# Substitutions in a minibinder against an actinomycete transcriptional repressor

The target is a transcriptional repressor from Actinomycetes, or possibly one domain of it.

Target sequence: MPTSTDLLRHAGLRVTRPRLTVLEALRTHPHVDVAELLRLTREDSAPVSVQGVYDVLTALSEGGVLRRIQPASSPARFELELGDNHHHAVCRSCHLVVDVPCSTGLAPCLETSAVTEQGFTAEEAEVIYWGLCPDCQS

Starting minibinder, 94 residues: SNHDVQDVLVLSFMFVKAKFRGEEEKMSDLKQEILNIARRSGSKKLVELSEEILSILEKSDASQDELADVVIKKMRGNGFKLDGPEAARSAILN

Structure prediction before any mutation:
């Protein structure tokens, strides 16, 4: 896995301490919302302000370093963009988000003829599976 | 927690800023995050106050400064201790 410094440099972004702090938190805690990210980064030796976290998330998402996932009626979640074409499952009860491997690994991983018939170029398919996690099935 | 109250304060100022910039998507995101933090705090008082503050911020035609004042006054009036609210206001809104 590339280092946080490598991720920033490959994206053409300046390496800053706030960006490194946020990336390290996401490396070990994917799919966190901003509330949890604030908690994780607050305990860092070089903590990041609330506005700083928000600014980092925006810059890194726009720069392709992070992927923003926002299930309907749920806070946005963030993870590292590693170029592995994967999807997500979301628990409709507790809102747990987990990674689901794409069966083909290709982007787009779904048939595209209907999309191209509308005149679009189809660059990727993002799939969200809605259901119940094991804990919520009990 | 004391952090949850401070986070609501800061995010409310960021909401005011987004409102006066006409950034509708950012306003929606901030509203969801404010409510998420309040709900996760376990404080019904903070949830109810956050809902009240957001309603005022969304509906009011008051100035940016007046809305920032409303946030501080509403939170203090409900017994929350705020750490450096004027410094936070200045850092975000100026």
């Amino acid at each position: 896995m590339p280092t946080s410094t490598d991720l920033l440099r490959h994206a053409g972004l300046r390496v800053t301490r706030p960006r490194l702090t946020v990336l390290e938190a996401l490396r070990t805690h994917p799919h966190v919302d901003v509330a949890e990210l604030l908690r994780l980064t607050r305990e860092d030796s070089a903590p990041v302000s609330v506005q700083g976290v928000y600014d980092v998330l925006t810059a890194l998402s726009e720069g392709g370093v992070l992927r923003r996932i926002q299930p309907a009626s749920s806070p946005a979640r963030f993870e590292l963009e590693l170029g592995d074409n994967h999807h997500h499952a979301v628990c409709r009860s507790c809102h747990l988000v987990v990674d689901v491997p794409c069966s083909t690994g290709l982007a787009p991983c779904l048939e595209t003829s209907a999309v191209t018939e509308q005149g679009f170029t189809a660059e990727e398919a993002e799939v969200i599976y809605w259901g119940l996690c094991p804990d919520c099935q009990s | 927690s004391n952090h949850d109250v401070q986070d609501v304060l800061v995010l409310s100022f960021m909401f005011v800023k987004a409102k006066f910039r006409g950034e509708e998507e950012k306003m929606s995101d901030l509203k969801q995050e404010i409510l998420n933090i309040a709900r996760r705090s376990g404080s019904k008082k903070l949830v109810e106050l956050s809902e009240e503050i957001l309603s005022i911020l969304e509906k009011s035609d008051a100035s940016q400064d007046e809305l920032a004042d409303v946030v501080i006054k509403k939170m203090r009036g409900n017994g929350f201790k705020l750490d450096g609210p004027e410094a936070a206001r200045s850092a975000i809104l100026n």

The site on the target includes the helical residues V34, A35, E36, L38, R42, V50, Q51 and Y54, the strand residue R68, and the loop residues D33, Q70, S73, S74 and P75. The binder faces it with its first two helices.

All structures and binding outcomes here come from computational prediction, and none is measured. Each variant is built on and compared with the template, the best design so far, which is initially the starting sequence.

## Q32→N

Q32→N, in binder helix 2, is predicted to be damaging. Q32 donates or accepts a hydrogen bond at target Q70. Asparagine keeps the amide but is one carbon shorter and may reach this loop less well, although the variant cannot be placed reliably.

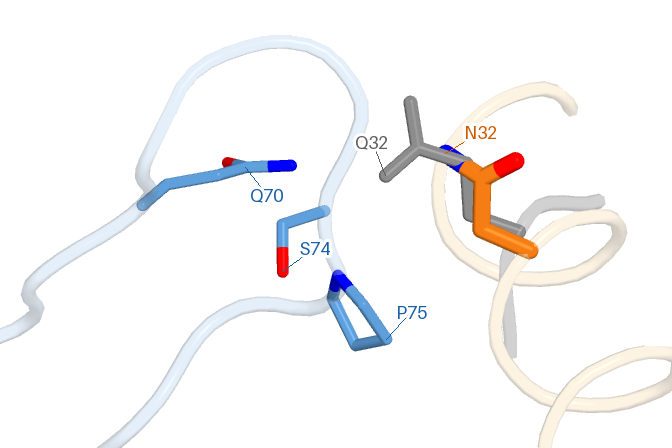
Q32→N near target Q70, S74 and P75, with the old side chain gray, the new one orange and target residues blue. Here and below, any dashes link polar atoms that lie close in one sampled model; the text counts only contacts that most of the models share.

## I37→F and R40→H

I37→F with R40→H, both in helix 2, is predicted to be tolerated, and the template stays. I37 rests against target A35, while the larger phenylalanine also reaches V34 and L38. Histidine trades the salt bridges of R40 with target D33 and E36 for a hydrogen bond to D33 and contact with A35. Binder D7 also gains contact with target V50. Added packing may offset the lost charge pairs.

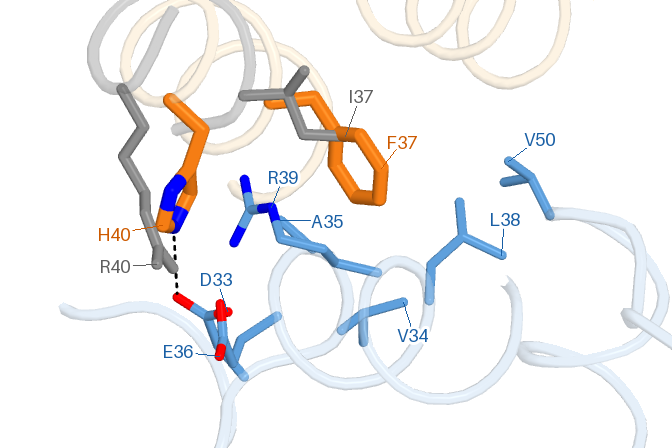
I37→F and R40→H beside target D33, V34, A35, E36 and L38.

## K17→G and D29→P

With K17→G and D29→P, the modelled interaction gets much weaker. In the template, K17 of helix 1 grazes target Q51, and D29 of helix 2 forms a salt bridge with target R68. Glycine and proline both tend to destabilize helices, so either could contribute.

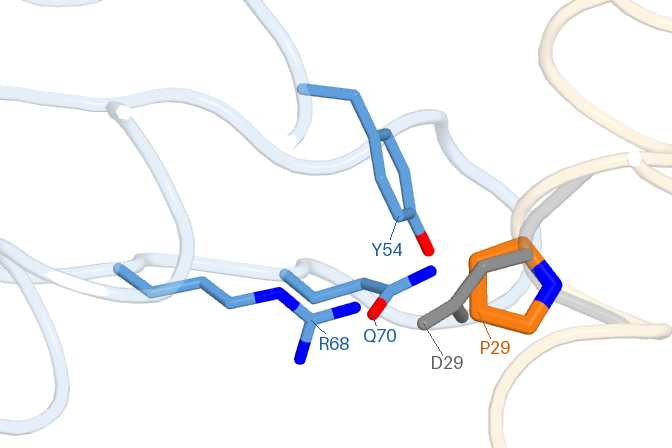
D29→P, overlaid on the template's pose, near target Y54, R68 and Q70.

## D29→P

D29→P alone has a strongly negative predicted effect, so the glycine is not needed for a large loss. Proline removes the charge that pairs with target R68 and lacks the backbone NH that a helix uses for hydrogen bonding. These two likely costs cannot be separated here.

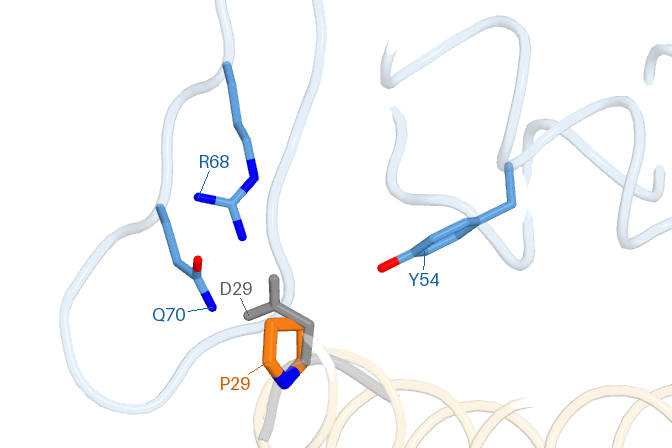
D29→P superimposed on the template's pose, with target Y54, R68 and Q70.

## L30→S and A91→M

L30→S with A91→M is predicted to be severely damaging. L30 in helix 2 lies against target Y54, whereas A91 in helix 5 only skims target Q51. A small, polar serine probably covers the aromatic ring poorly, but the bulkier methionine may also interfere.

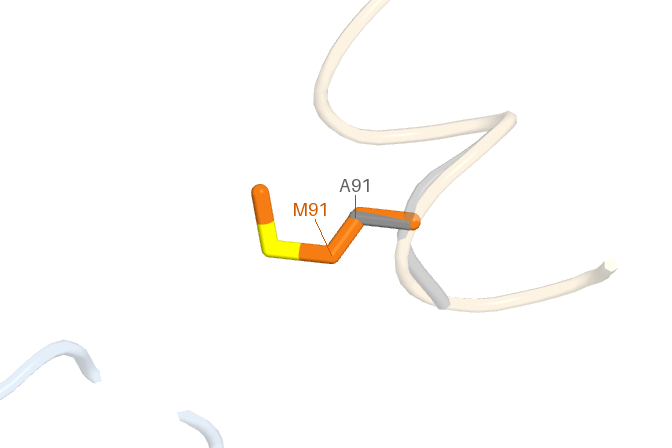
A91→M laid onto the template's pose, with no target residue close enough to draw.

## M14→W and I37→Y

M14→W and I37→Y together make the modelled interaction far weaker. Flexible M14 in helix 1 fits against target Q51 and Y54, and I37 meets target A35. Two large rings may crowd these surfaces. The earlier tolerance of F37 casts some suspicion on tryptophan, but tyrosine adds a hydroxyl and neither substitution is tested alone.

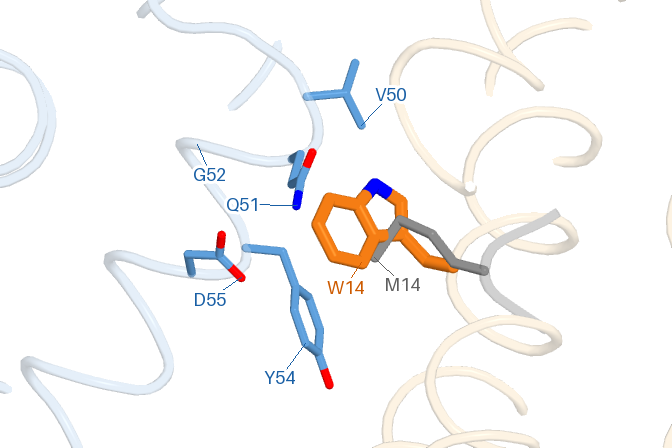
M14→W among target V50, Q51, Y54 and D55.

## K26→R and L30→Y

The predicted effect of K26→R with L30→Y, both in helix 2, is neutral, so neither is kept. K26 has a glancing contact with target Y54, and arginine finds no lasting partner. Y30 sits against Y54 as leucine does, suggesting that either large side chain can cover the ring.

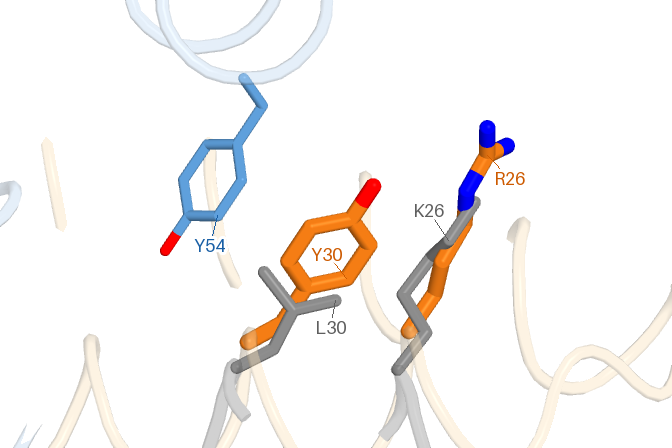
K26→R and L30→Y beside target Y54.

## D7→N

D7→N, in helix 1, is predicted to be highly damaging. D7 forms a salt bridge with target R42. Asparagine has nearly the same shape but is neutral, which points to the negative charge as the important feature.

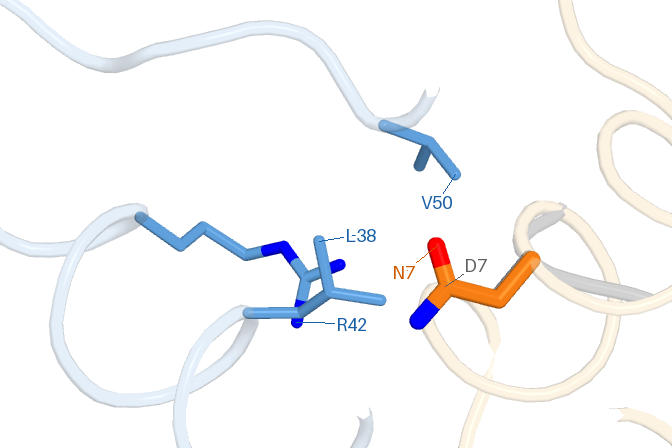
D7→N overlaid on the template's pose, near target L38, R42 and V50.

## E33→H

With E33→H, in helix 2, the modelled interaction gets weaker. Binder E33 leans on target V34. A rigid imidazole may fit there less well than a flexible acid, but without a dependable model of the complex the cause stays open.

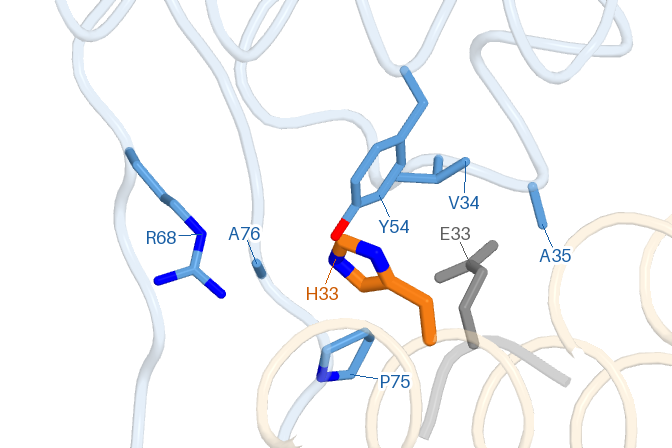
E33→H near target V34, A35, Y54 and P75.

## K26→W and E33→Y

K26→W with E33→Y has a negative predicted effect. Large rings replace the side chains that brush target Y54 and rest on target V34. As with histidine, a ring at binder position 33 may fit poorly, though tryptophan could share the blame.

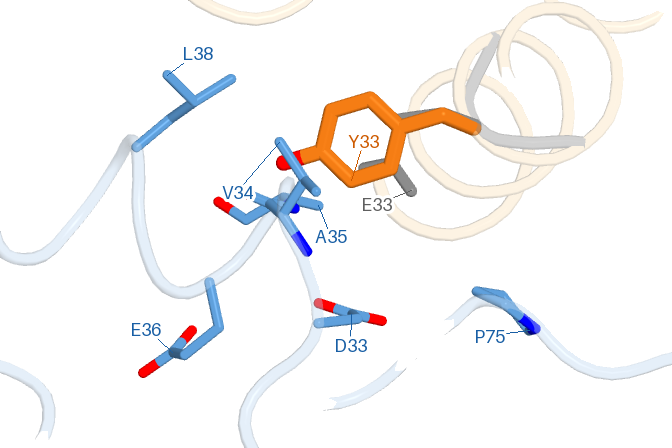
E33→Y laid onto the template's pose, with target D33, V34, A35 and P75.

## M14→V and D29→Y

M14→V with D29→Y is predicted to be very damaging. Valine is shorter than the methionine that reaches target Q51 and Y54, and is less suited to a helix. Tyrosine cannot reproduce the salt bridge to target R68. Either loss could explain the result.

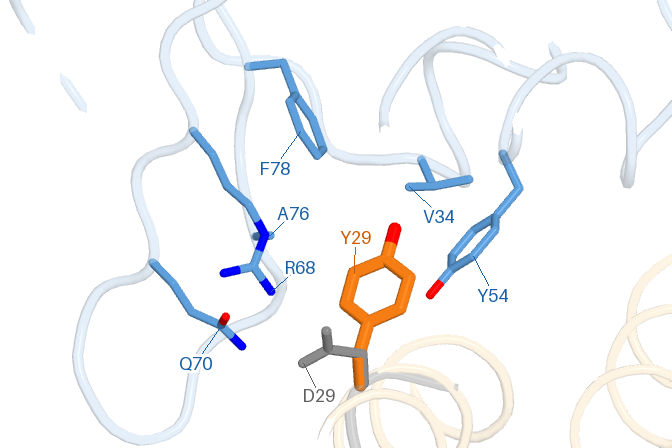
D29→Y superimposed on the template's pose, near target Y54, R68, Q70 and F78.

## D7→T and E33→K

After D7→T and E33→K, the modelled interaction is much weaker. Threonine removes the acid facing target R42, and lysine reverses the charge beside target V34. Given D7→N, the first change may suffice, but their shares are unknown.

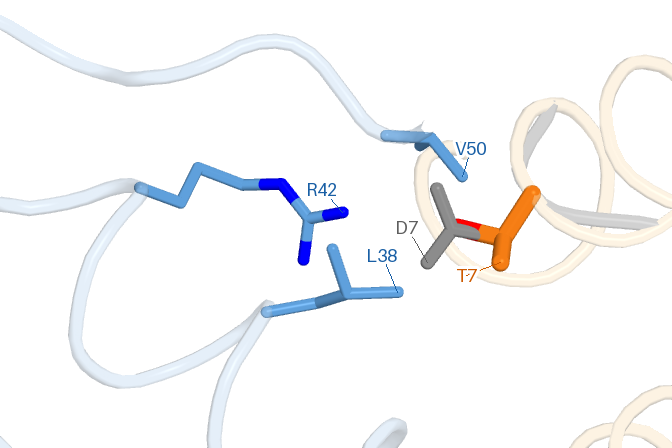
D7→T overlaid on the template's pose, beside target L38, R42 and V50.

## Q32→L

Q32→L is predicted to be strongly advantageous, and this variant becomes the template. The hydrogen bond to target Q70 gives way to light contacts with Q70, S73, S74 and P75. Leucine favors helices and is easier to withdraw from water than an amide, which may suit a position beside the target's proline. Such faint contacts do not fully explain so large a gain.

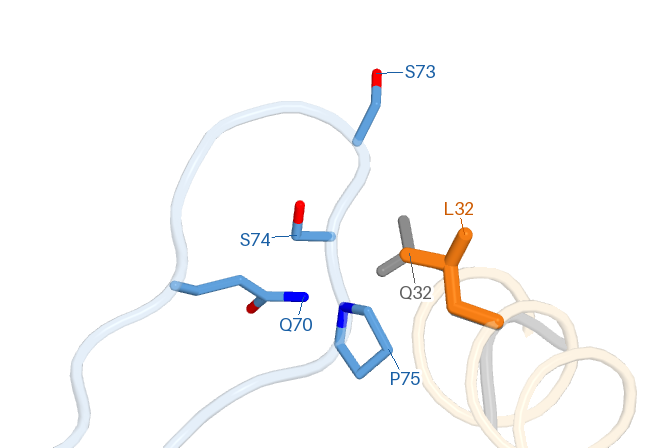
Q32→L beside target Q70, S73, S74 and P75.

## E25→Q and L32→K

E25→Q with L32→K, both in helix 2, has a strongly negative predicted effect, so L32 stays. E25 lies just within reach of target R68, and L32 brushes the target loop around S74. Removing an acid and adding a base may create repulsion near R68, and lysine also puts a charge where leucine offers a nonpolar surface.

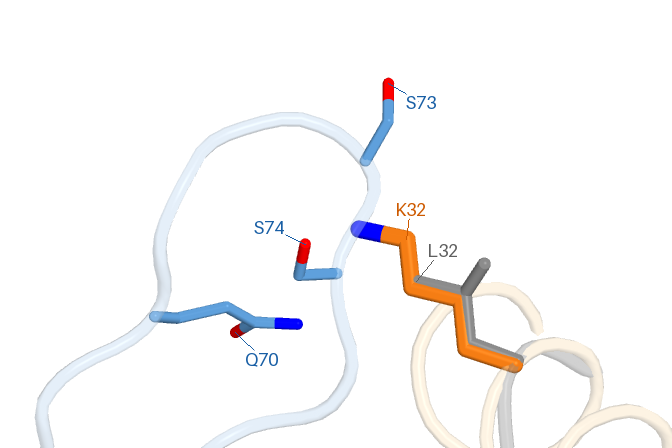
L32→K laid onto the template's pose, near target Q70, S73 and S74.

## H3→D and D7→A

H3→D with D7→A, both in helix 1, is predicted to be severely damaging. H3 lies against target R42 and hydrogen-bonds to it. D3 stays against R42, forms a salt bridge with it and also meets target V50. A7 loses the original salt bridge and only skims target L38 and V50.

Other contacts shift too. Binder V10 and L11 leave target V50, and binder M14 leaves target Y54. Binder Q6 now meets V50, V10 moves to target Q51, and binder E33 hydrogen-bonds to the backbone of target A76. An acid at position 3 apparently cannot stand in for D7 in holding helix 1 in place.

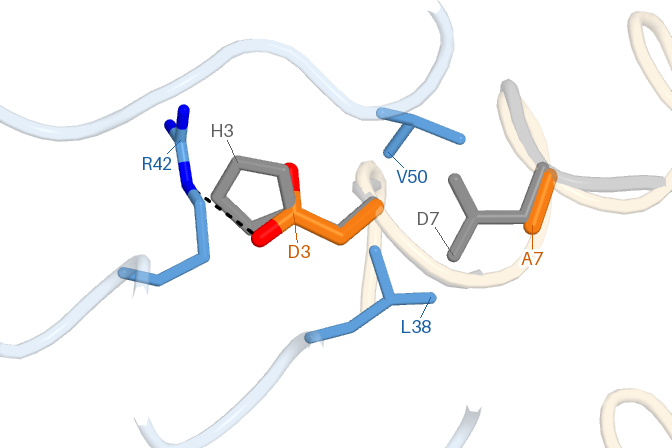
H3→D and D7→A near target L38, R42 and V50, with the old binder laid onto the new pose.

## D7→W

With D7→W, the modelled interaction gets far weaker. Tryptophan removes the salt bridge to target R42, and its bulk apparently does not compensate, even with nonpolar target L38 and V50 nearby.

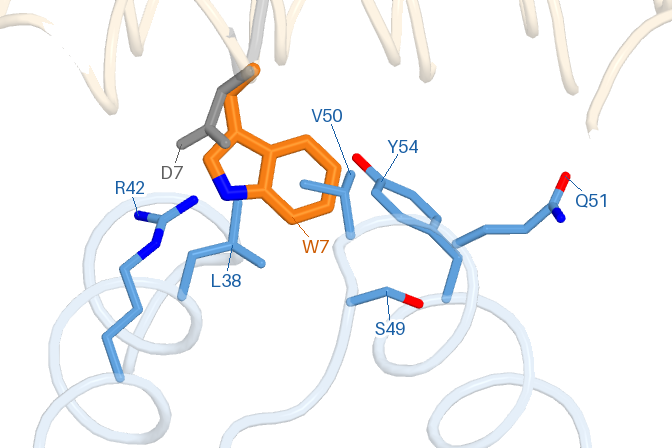
D7→W overlaid on the template's pose, among target L38, R42, V50 and Y54.

## H3→D and E33→D

H3→D with E33→D makes the modelled interaction much stronger, and both join L32 in the template. D3 replaces histidine's hydrogen bond to target R42 with a salt bridge, while D7 keeps its own and gains contact with target L38. The shorter acid at binder position 33 still rests on target V34 and adds a hydrogen bond to target Y54. Either substitution could drive the gain, since neither is isolated.

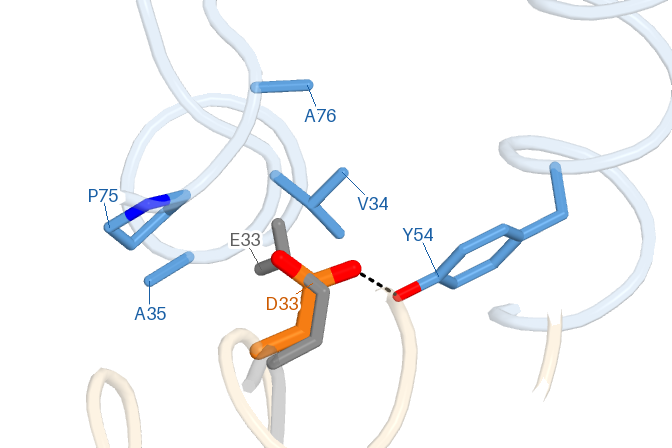
E33→D near target V34, A35, Y54 and P75.

## The best design and what the target wants

The best design carries H3→D, Q32→L and E33→D. It is predicted to bind far better than the start, with a confidently modelled interface.

Final sequence: SNDDVQDVLVLSFMFVKAKFRGEEEKMSDLKLDILNIARRSGSKKLVELSEEILSILEKSDASQDELADVVIKKMRGNGFKLDGPEAARSAILN

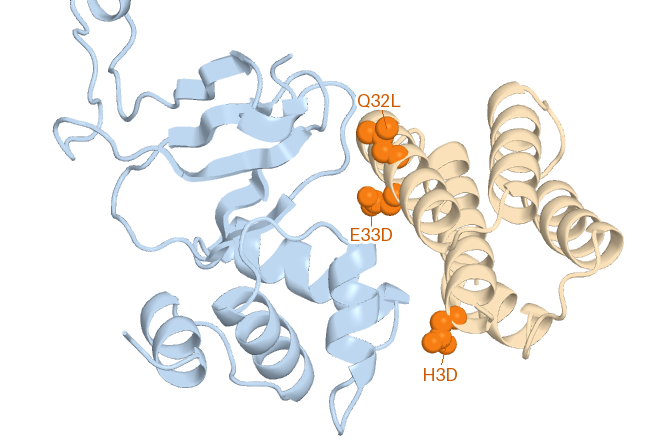
The whole final complex, with the target pale blue, the binder pale orange and the side chains changed by H3→D, Q32→L and E33→D as orange spheres.

On binder helix 1, the predictions favor aspartate at position 7 facing target R42, with D3 as a companion but not a replacement. Nonpolar V10, L11 and M14 cover target V50 and Y54.

On helix 2, they favor an acid at 29 for target R68 and Q70, a large side chain such as leucine or tyrosine at 30 for target Y54, and leucine at 32, which in the final model nestles against target S73, S74 and P75. A short acid at 33 fits beside target V34 and Y54. Binder N36, never varied, contacts target D33 and P75. I37 covers target A35 and R40 pairs with target D33 and E36, though F37 with H40 is predicted to serve about equally well.

The predictions argue most directly against replacing D7, or placing proline at 29, asparagine at 32 or histidine at 33. Paired substitutions also suggest, less certainly, avoiding valine or tryptophan at 14, tyrosine at 29, 33 or 37, serine at 30, and lysine at 32 or 33.